The target is the acyl carrier protein AcpXL.

Target sequence: MTATFDKVADIIAETSEIDRATITPESHTIDDLGIDSLDFLDIVFAIDKEFGIKIPLEKWTQEVNEGKVSTEEYFVLKNLCAKIDELKAAKA

Starting minibinder sequence: SNEEAAEAAAPGTPEGSANKAMAIFLYLARIFESKALAILAAQGDNPADNEENELKFIALNAEVFRSIKPELRPIERELEAQ

Folding the sequences together gives this model.
Amino acid sequence: MTATFDKVADIIAETSEIDRATITPESHTIDDLGIDSLDFLDIVFAIDKEFGIKIPLEKWTQEVNEGKVSTEEYFVLKNLCAKIDELKAAKA
Amino acid sequence: SNEEAAEAAAPGTPEGSANKAMAIFLYLARIFESKALAILAAQGDNPADNEENELKFIALNAEVFRSIKPELRPIERELEAQ
Repeated sequence: MTATFDKVADIIAETSEIDRATITPESHTIDDLGIDSLDFLDIVFAIDKEFGIKIPLEKWTQEVNEGKVSTEEYFVLKNLCAKIDELKAAKA
Repeated sequence: SNEEAAEAAAPGTPEGSANKAMAIFLYLARIFESKALAILAAQGDNPADNEENELKFIALNAEVFRSIKPELRPIERELEAQ
């Protein structure tokens, strides 16, 4: 979908030993790819470094716990990448 | 609240698994960000001062986490089992 997706998918494949070819914008990082909590946090920190941003995990967790946002907005890759693009734009 | 989270997601479902994962993410993230901040403070650097210091913080989060990640796997697996 975007250059962001390609970079995120590369990070996921490297971190989690997942076949890059199986990673799509529709992939759910937990249910489809089987990424555990440590690998996901590793991916988050790698994303922060790759894009020069800081993913606000506390805020995202709170939004999910309050029912404001579905977990799919953070765990389905096309949605995660849209959030990353928003963070990149806010820093620019 | 805990009851609202339980009503929104049942254990063993995709939504319930994702909610538990986010709680573990937050717990672990707080530990590592605190460690990275302490390293920067020892160097006299504050991430809030400028972009260069913010980038140092980001890099330290990634570096510190990857260095201790193998030691954290048993702990994470026990948290997931609860």

All structures and binding outcomes here are computer predictions, not measurements.

## Variant 1: position 58

Q: With I to M at position 58, does the binder still hold onto the target as well as before?

A: Yes, just as well, in the prediction. On binder helix 3, I58 rests against target D48, K49 and I53. M58 keeps I53 and trades the other two for G52, while binder N61 loses touch with target F45. The site seems to accept either hydrophobic side chain. The starting design remains the running best.

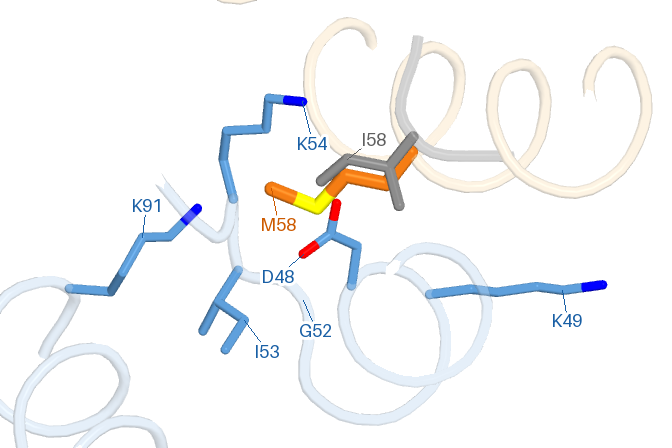
I to M at position 58, with the old side chain gray, the new one orange, and target residues including D48, K49, G52 and I53 blue. Each close-up shows one of several predicted models, with close polar atoms joined by dashes; the text counts only contacts that most of the models share.

## Variant 2: positions 21 and 57

Q: Does the variant with A to Q at position 21 and F to T at position 57 gain or lose affinity?

A: Neither; predicted affinity is about unchanged. On binder helix 2, A21 only grazes target I30 and S37, whereas Q21 leans on I30 and hydrogen-bonds to S37. On helix 3, T57 gives up the contact F57 makes with target K54, and binder E33 loses its salt bridge to that lysine. Gains and losses may cancel, but this variant cannot separate them. Neither edit is kept.

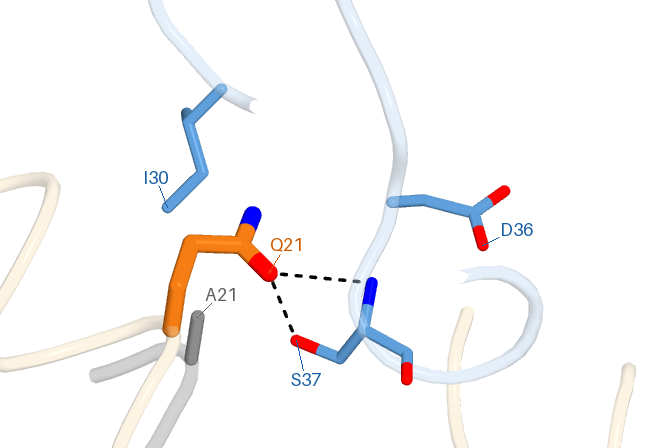
A to Q at position 21, with target I30, D36 and S37.

## Variant 3: positions 22 and 72

Q: Which way does affinity move with M to L at position 22 and L to A at position 72?

A: Computed affinity stays put. On binder helix 2, M22 nestles among target W60, T61, V64, Y74 and F75, and the shorter L22 no longer reaches W60 or Y74. On helix 3, A72 still meets target L38, as L72 does. New contacts elsewhere, such as binder L55 with target G52, may compensate. Both edits are set aside.

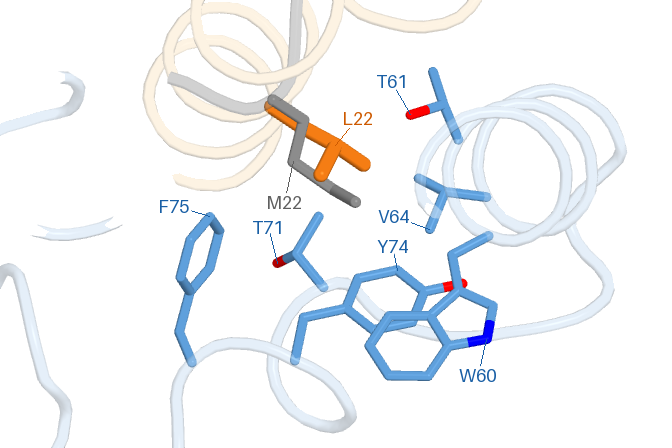
M to L at position 22, with target W60, T61, V64, Y74 and F75.

## Variant 4: position 25

Q: Does F to W at position 25 give better affinity than the running best has?

A: No, predicted affinity is about equal. F25, on binder helix 2, lies against target S37, F40 and F75. The larger W25 keeps both aromatic partners and exchanges S37 for L57. A bigger ring apparently fits this hydrophobic patch without adding anything, so F25 stays.

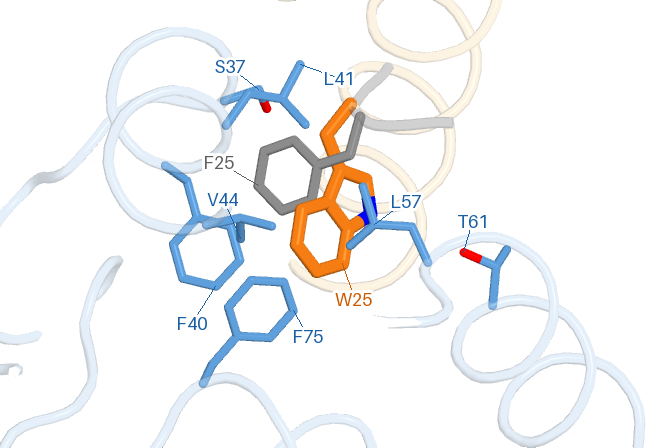
F to W at position 25, with target S37, F40, L57 and F75.

## Variant 5: position 73

Q: What does R to D at position 73 do to affinity?

A: It reduces predicted affinity. R73, on binder helix 3, forms a salt bridge with target D36 and touches L38. The D73 complex cannot be modelled reliably, so its contacts are unknown. A likely cause is repulsion between the new carboxylate and the target's acidic D36 and D39. The edit is dropped.

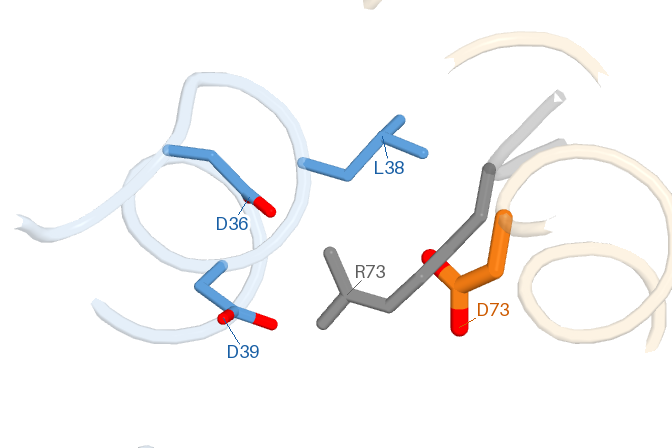
R to D at position 73, with target D36, L38 and D39.

## Variant 6: position 22

Q: Does the binder hold on as well as before with M to D at position 22?

A: Yes, it is predicted to hold about as well. D22 merely brushes target T61, abandoning the contacts M22 makes with W60, V64, Y74 and F75. Binder A18 and L28 also lose their target contacts, while binder A59 gains target K49. The contacts do not explain why so much loss costs so little. M22 stays.

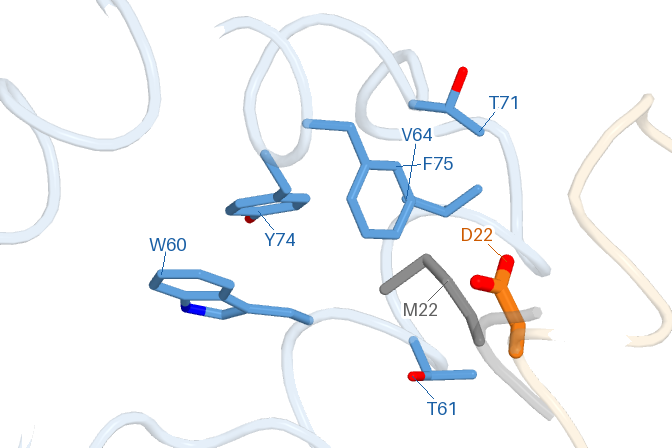
M to D at position 22, with target W60, T61, V64, Y74 and F75.

## Variant 7: position 30

Q: Is affinity gained or lost with R to K at position 30?

A: Neither, by the computation. R30, on binder helix 2, forms a salt bridge with target E58, while K30 finds no lasting partner. The bridges from binder E33 to target K54 and from binder E54 to target K91 also disappear. These charge pairs may contribute little, as is common when water competes for them. The starting design is still the running best.

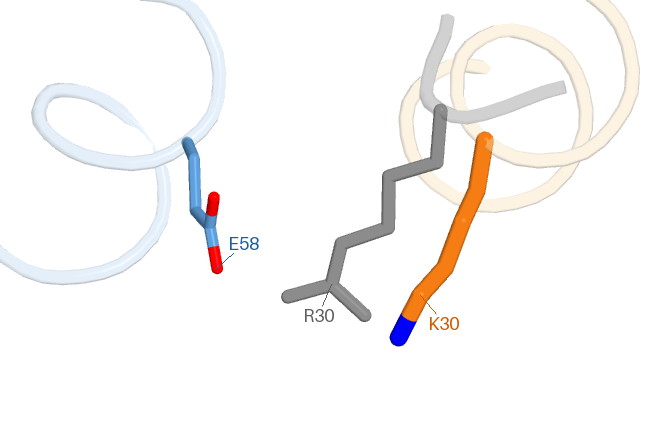
R to K at position 30, with target E58.

## Variant 8: position 28

Q: In which direction does L to F at position 28 move affinity?

A: Nowhere; modelled affinity holds level. Both side chains reach from binder helix 2 to target L38, and the ring finds no further partner. Elsewhere, binder R66 sits less snugly against target D42. Extra bulk seems to offer nothing here, and L28 is retained.

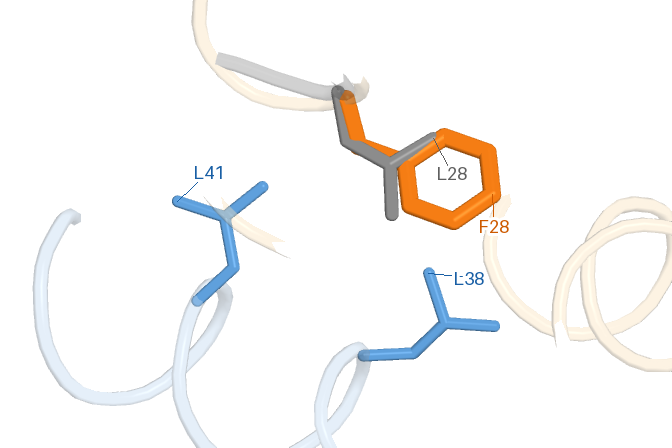
L to F at position 28, with target L38 and L41.

## Variant 9: position 25

Q: Does F to M at position 25 improve on the affinity of the running best?

A: Yes, predicted affinity is better. Where F25 meets target S37, F40 and F75, M25 meets F40, L41 and L57, and binder A62 picks up target K49. Tryptophan also reaches L57 without benefit, so that contact alone is an unlikely explanation. Flexible methionine may follow the shape of this hydrophobic patch better than either rigid ring. This variant becomes the running best.

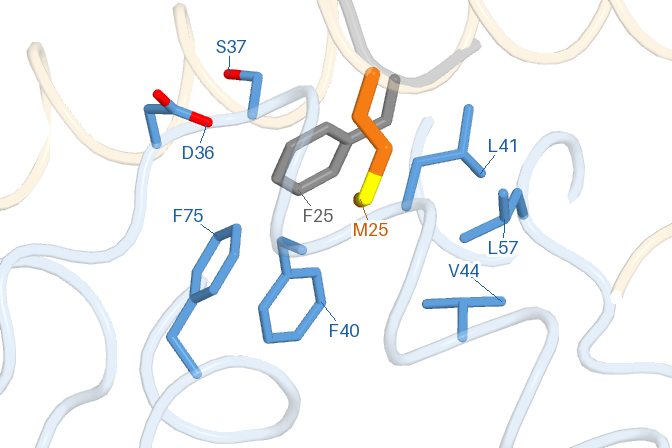
F to M at position 25, with target S37, F40, L41, L57 and F75.

## Variant 10: position 19

Q: What effect does N to R at position 19 have on affinity?

A: It raises computed affinity. N19, on binder helix 2, only skims target V64, N65 and T71. The longer R19 lies along V64 and hydrogen-bonds to its backbone. No salt bridge appears, so the gain probably comes from reach and hydrogen bonding. R19 is carried forward with M25.

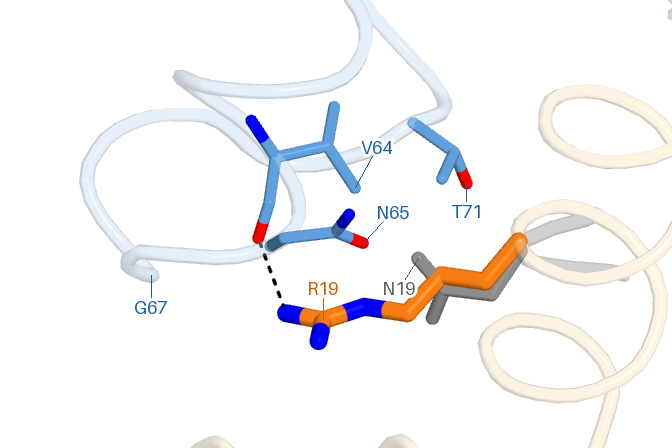
N to R at position 19, with target V64, N65, G67 and T71.

## Variant 11: position 18

Q: After A to L at position 18, does the binder hold the target as well as before?

A: No, it is predicted to hold less well. A18, on binder helix 2, sits against target T71 and F75. L18 keeps these and adds target H28 and I30, but binder M25 loses target L41. The larger side chain may prop the helix away from its preferred seat, so added contacts need not mean a better fit. A18 stays.

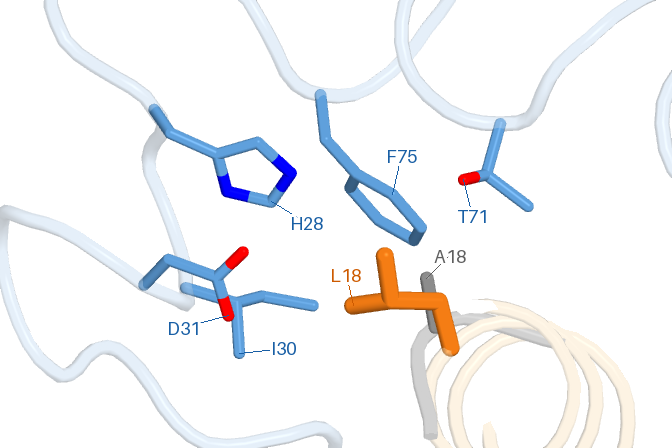
A to L at position 18, with target H28, I30, T71 and F75.

## Variant 12: position 17

Q: Does the binder gain or lose affinity with S to R at position 17?

A: Neither; expected affinity is much the same. S17, on binder helix 2, has no regular contact with the target, while R17 forms a salt bridge with target D31. The cost of ordering and partly desolvating a long, charged side chain may offset that attraction. The edit is not kept.

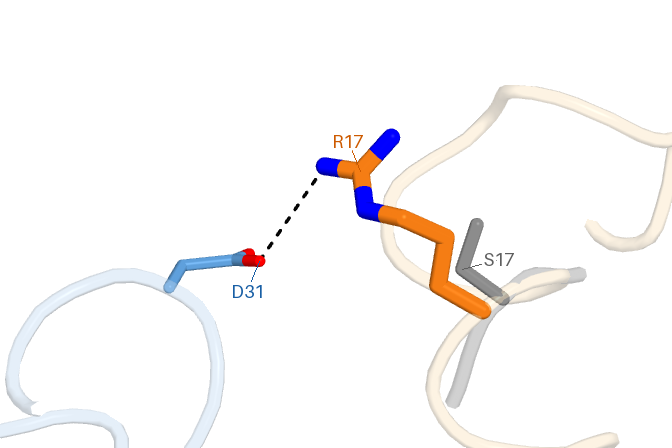
S to R at position 17, with target D31.

## Variant 13: positions 45 and 62

Q: Which way does affinity go with D to I at position 45 and A to L at position 62?

A: Upward, in the prediction. Binder position 45 lies in a loop and makes no stable target contact with either residue. On helix 3, A62 touches target F45 and K49, and L62 extends this to A46. Binder A29 gains target F45 as binder F32 and E33 slip off it, and binder L55 gains target G52. Fuller hydrophobic coverage by leucine is a plausible reason, but neither edit is tested alone, so the credit cannot be assigned. Both join the running best.

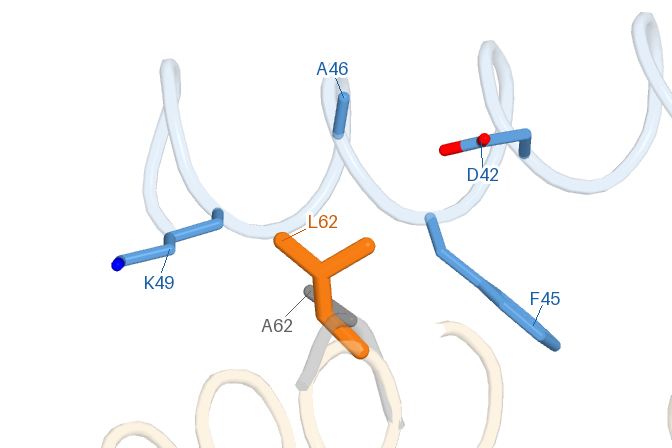
A to L at position 62, with target D42, F45, A46 and K49.

## Variant 14: position 32

Q: Is affinity better than that of the running best with F to I at position 32?

A: Yes, modelled affinity is better. In the running best, F32 on binder helix 2 hardly reaches target F45, whereas I32 settles against it. The compact, branched side chain may suit the space beside that ring, enough to outweigh binder A29 losing target F45 and binder F57 easing off target K54. I32 is carried forward.

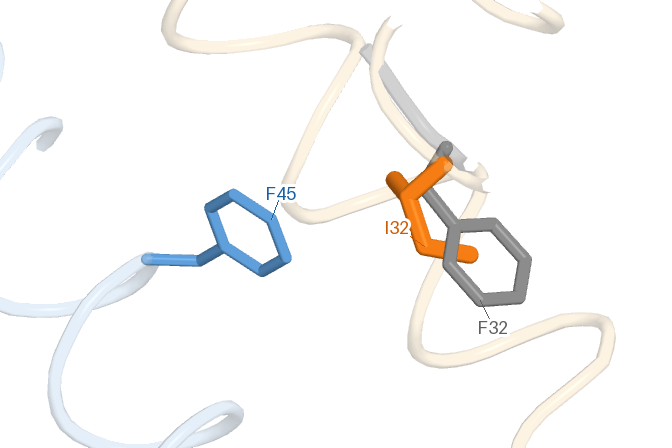
F to I at position 32, with target F45.

## Variant 15: position 29

Q: With A to K at position 29, does the binder keep its hold on the target?

A: Yes, its predicted hold is about the same. A29, on binder helix 2, touches target L41. K29 also stretches over target F45 and L57 and forms a salt bridge with E58. The richer contacts bring no clear gain, perhaps because confining a lysine among hydrophobic residues has its own cost. A29 stays.

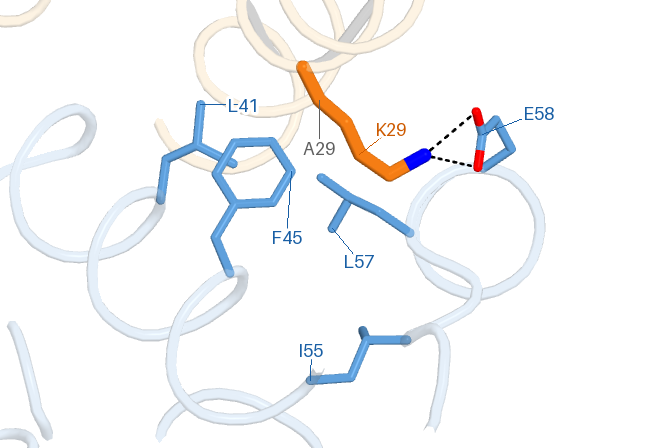
A to K at position 29, with target L41, F45, L57 and E58.

## Variant 16: position 30

Q: Made on the current running best, does R to K at position 30 gain or lose affinity?

A: Neither; computed affinity is essentially unchanged. This time K30 preserves the salt bridge that R30 makes with target E58. The outcome matches variant 7, where the bridge breaks, which suggests that this pair matters little. R30 is retained.

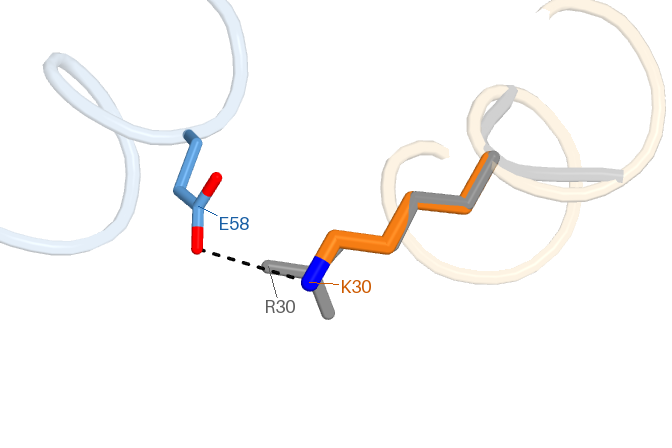
R to K at position 30, beside target E58.

## Variant 17: position 57

Q: Where does affinity move with F to P at position 57?

A: Downward, as modelled. F57 now only grazes target K54, and P57 has no steady partner. Nearby, binder E54 loses its salt bridge with target K91, and binder L55 leaves target G52. Threonine is tolerated here in variant 2, alongside another edit, so losing the ring is probably not the cause. Proline lacks a backbone hydrogen-bond donor and more likely distorts helix 3. The edit is dropped.

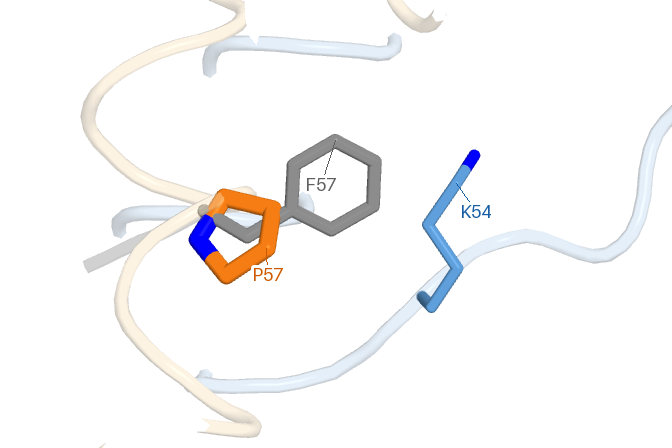
F to P at position 57, with target K54.

## Variant 18: position 73

Q: What does R to K at position 73 do to affinity?

A: It leaves predicted affinity about where it is. In the running best, R73 forms salt bridges with target D36 and D39 and rests on L38, while K73 keeps only L38. Set beside the aspartate of variant 5, this suggests that a compatible charge matters more than the particular bridges. R73 stays.

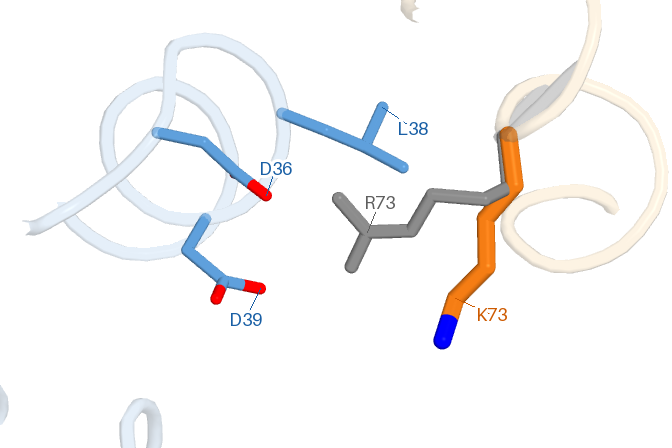
R to K at position 73, with target D36, L38 and D39.

## The overall best

Variant 14 is the overall best, with a confidently modelled interface and far better predicted binding than the starting design. It carries N to R at position 19, F to M at position 25, F to I at position 32, D to I at position 45 and A to L at position 62.

Final sequence: SNEEAAEAAAPGTPEGSARKAMAIMLYLARIIESKALAILAAQGINPADNEENELKFIALNLEVFRSIKPELRPIERELEAQ

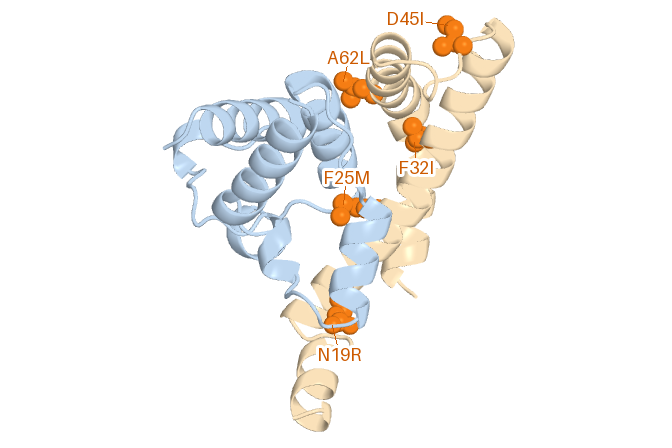
The whole final complex, with the target pale blue, the binder pale orange, and side chains that differ from the start as orange spheres.

## What this target wants from a binder

The predictions favor a hydrophobic face on helices 2 and 3 in which fit counts for more than bulk. On helix 2, that means a small alanine at position 18 against target T71 and F75, a flexible methionine at 25 against target F40 and L41, and a compact isoleucine at 32 against target F45. Arginine at 19 adds a hydrogen bond to the backbone of target V64.

On helix 3, binder I58, L62 and F65 cover the target surface from L38 to I53, although L62 is supported only together with the loop edit at 45, and F65 is never varied. Binder R66, K69 and R73 present positive charge to the target's acidic patch of D36, D39 and D42, and lysine serves about as well at 73.

The predictions disfavor a bulky leucine at binder position 18, an acidic residue at 73 and proline within the helix at 57. They are largely indifferent to the edits tried at 22, 28, 30 and 58, and they do not reward the extra salt bridges from 17 or 29.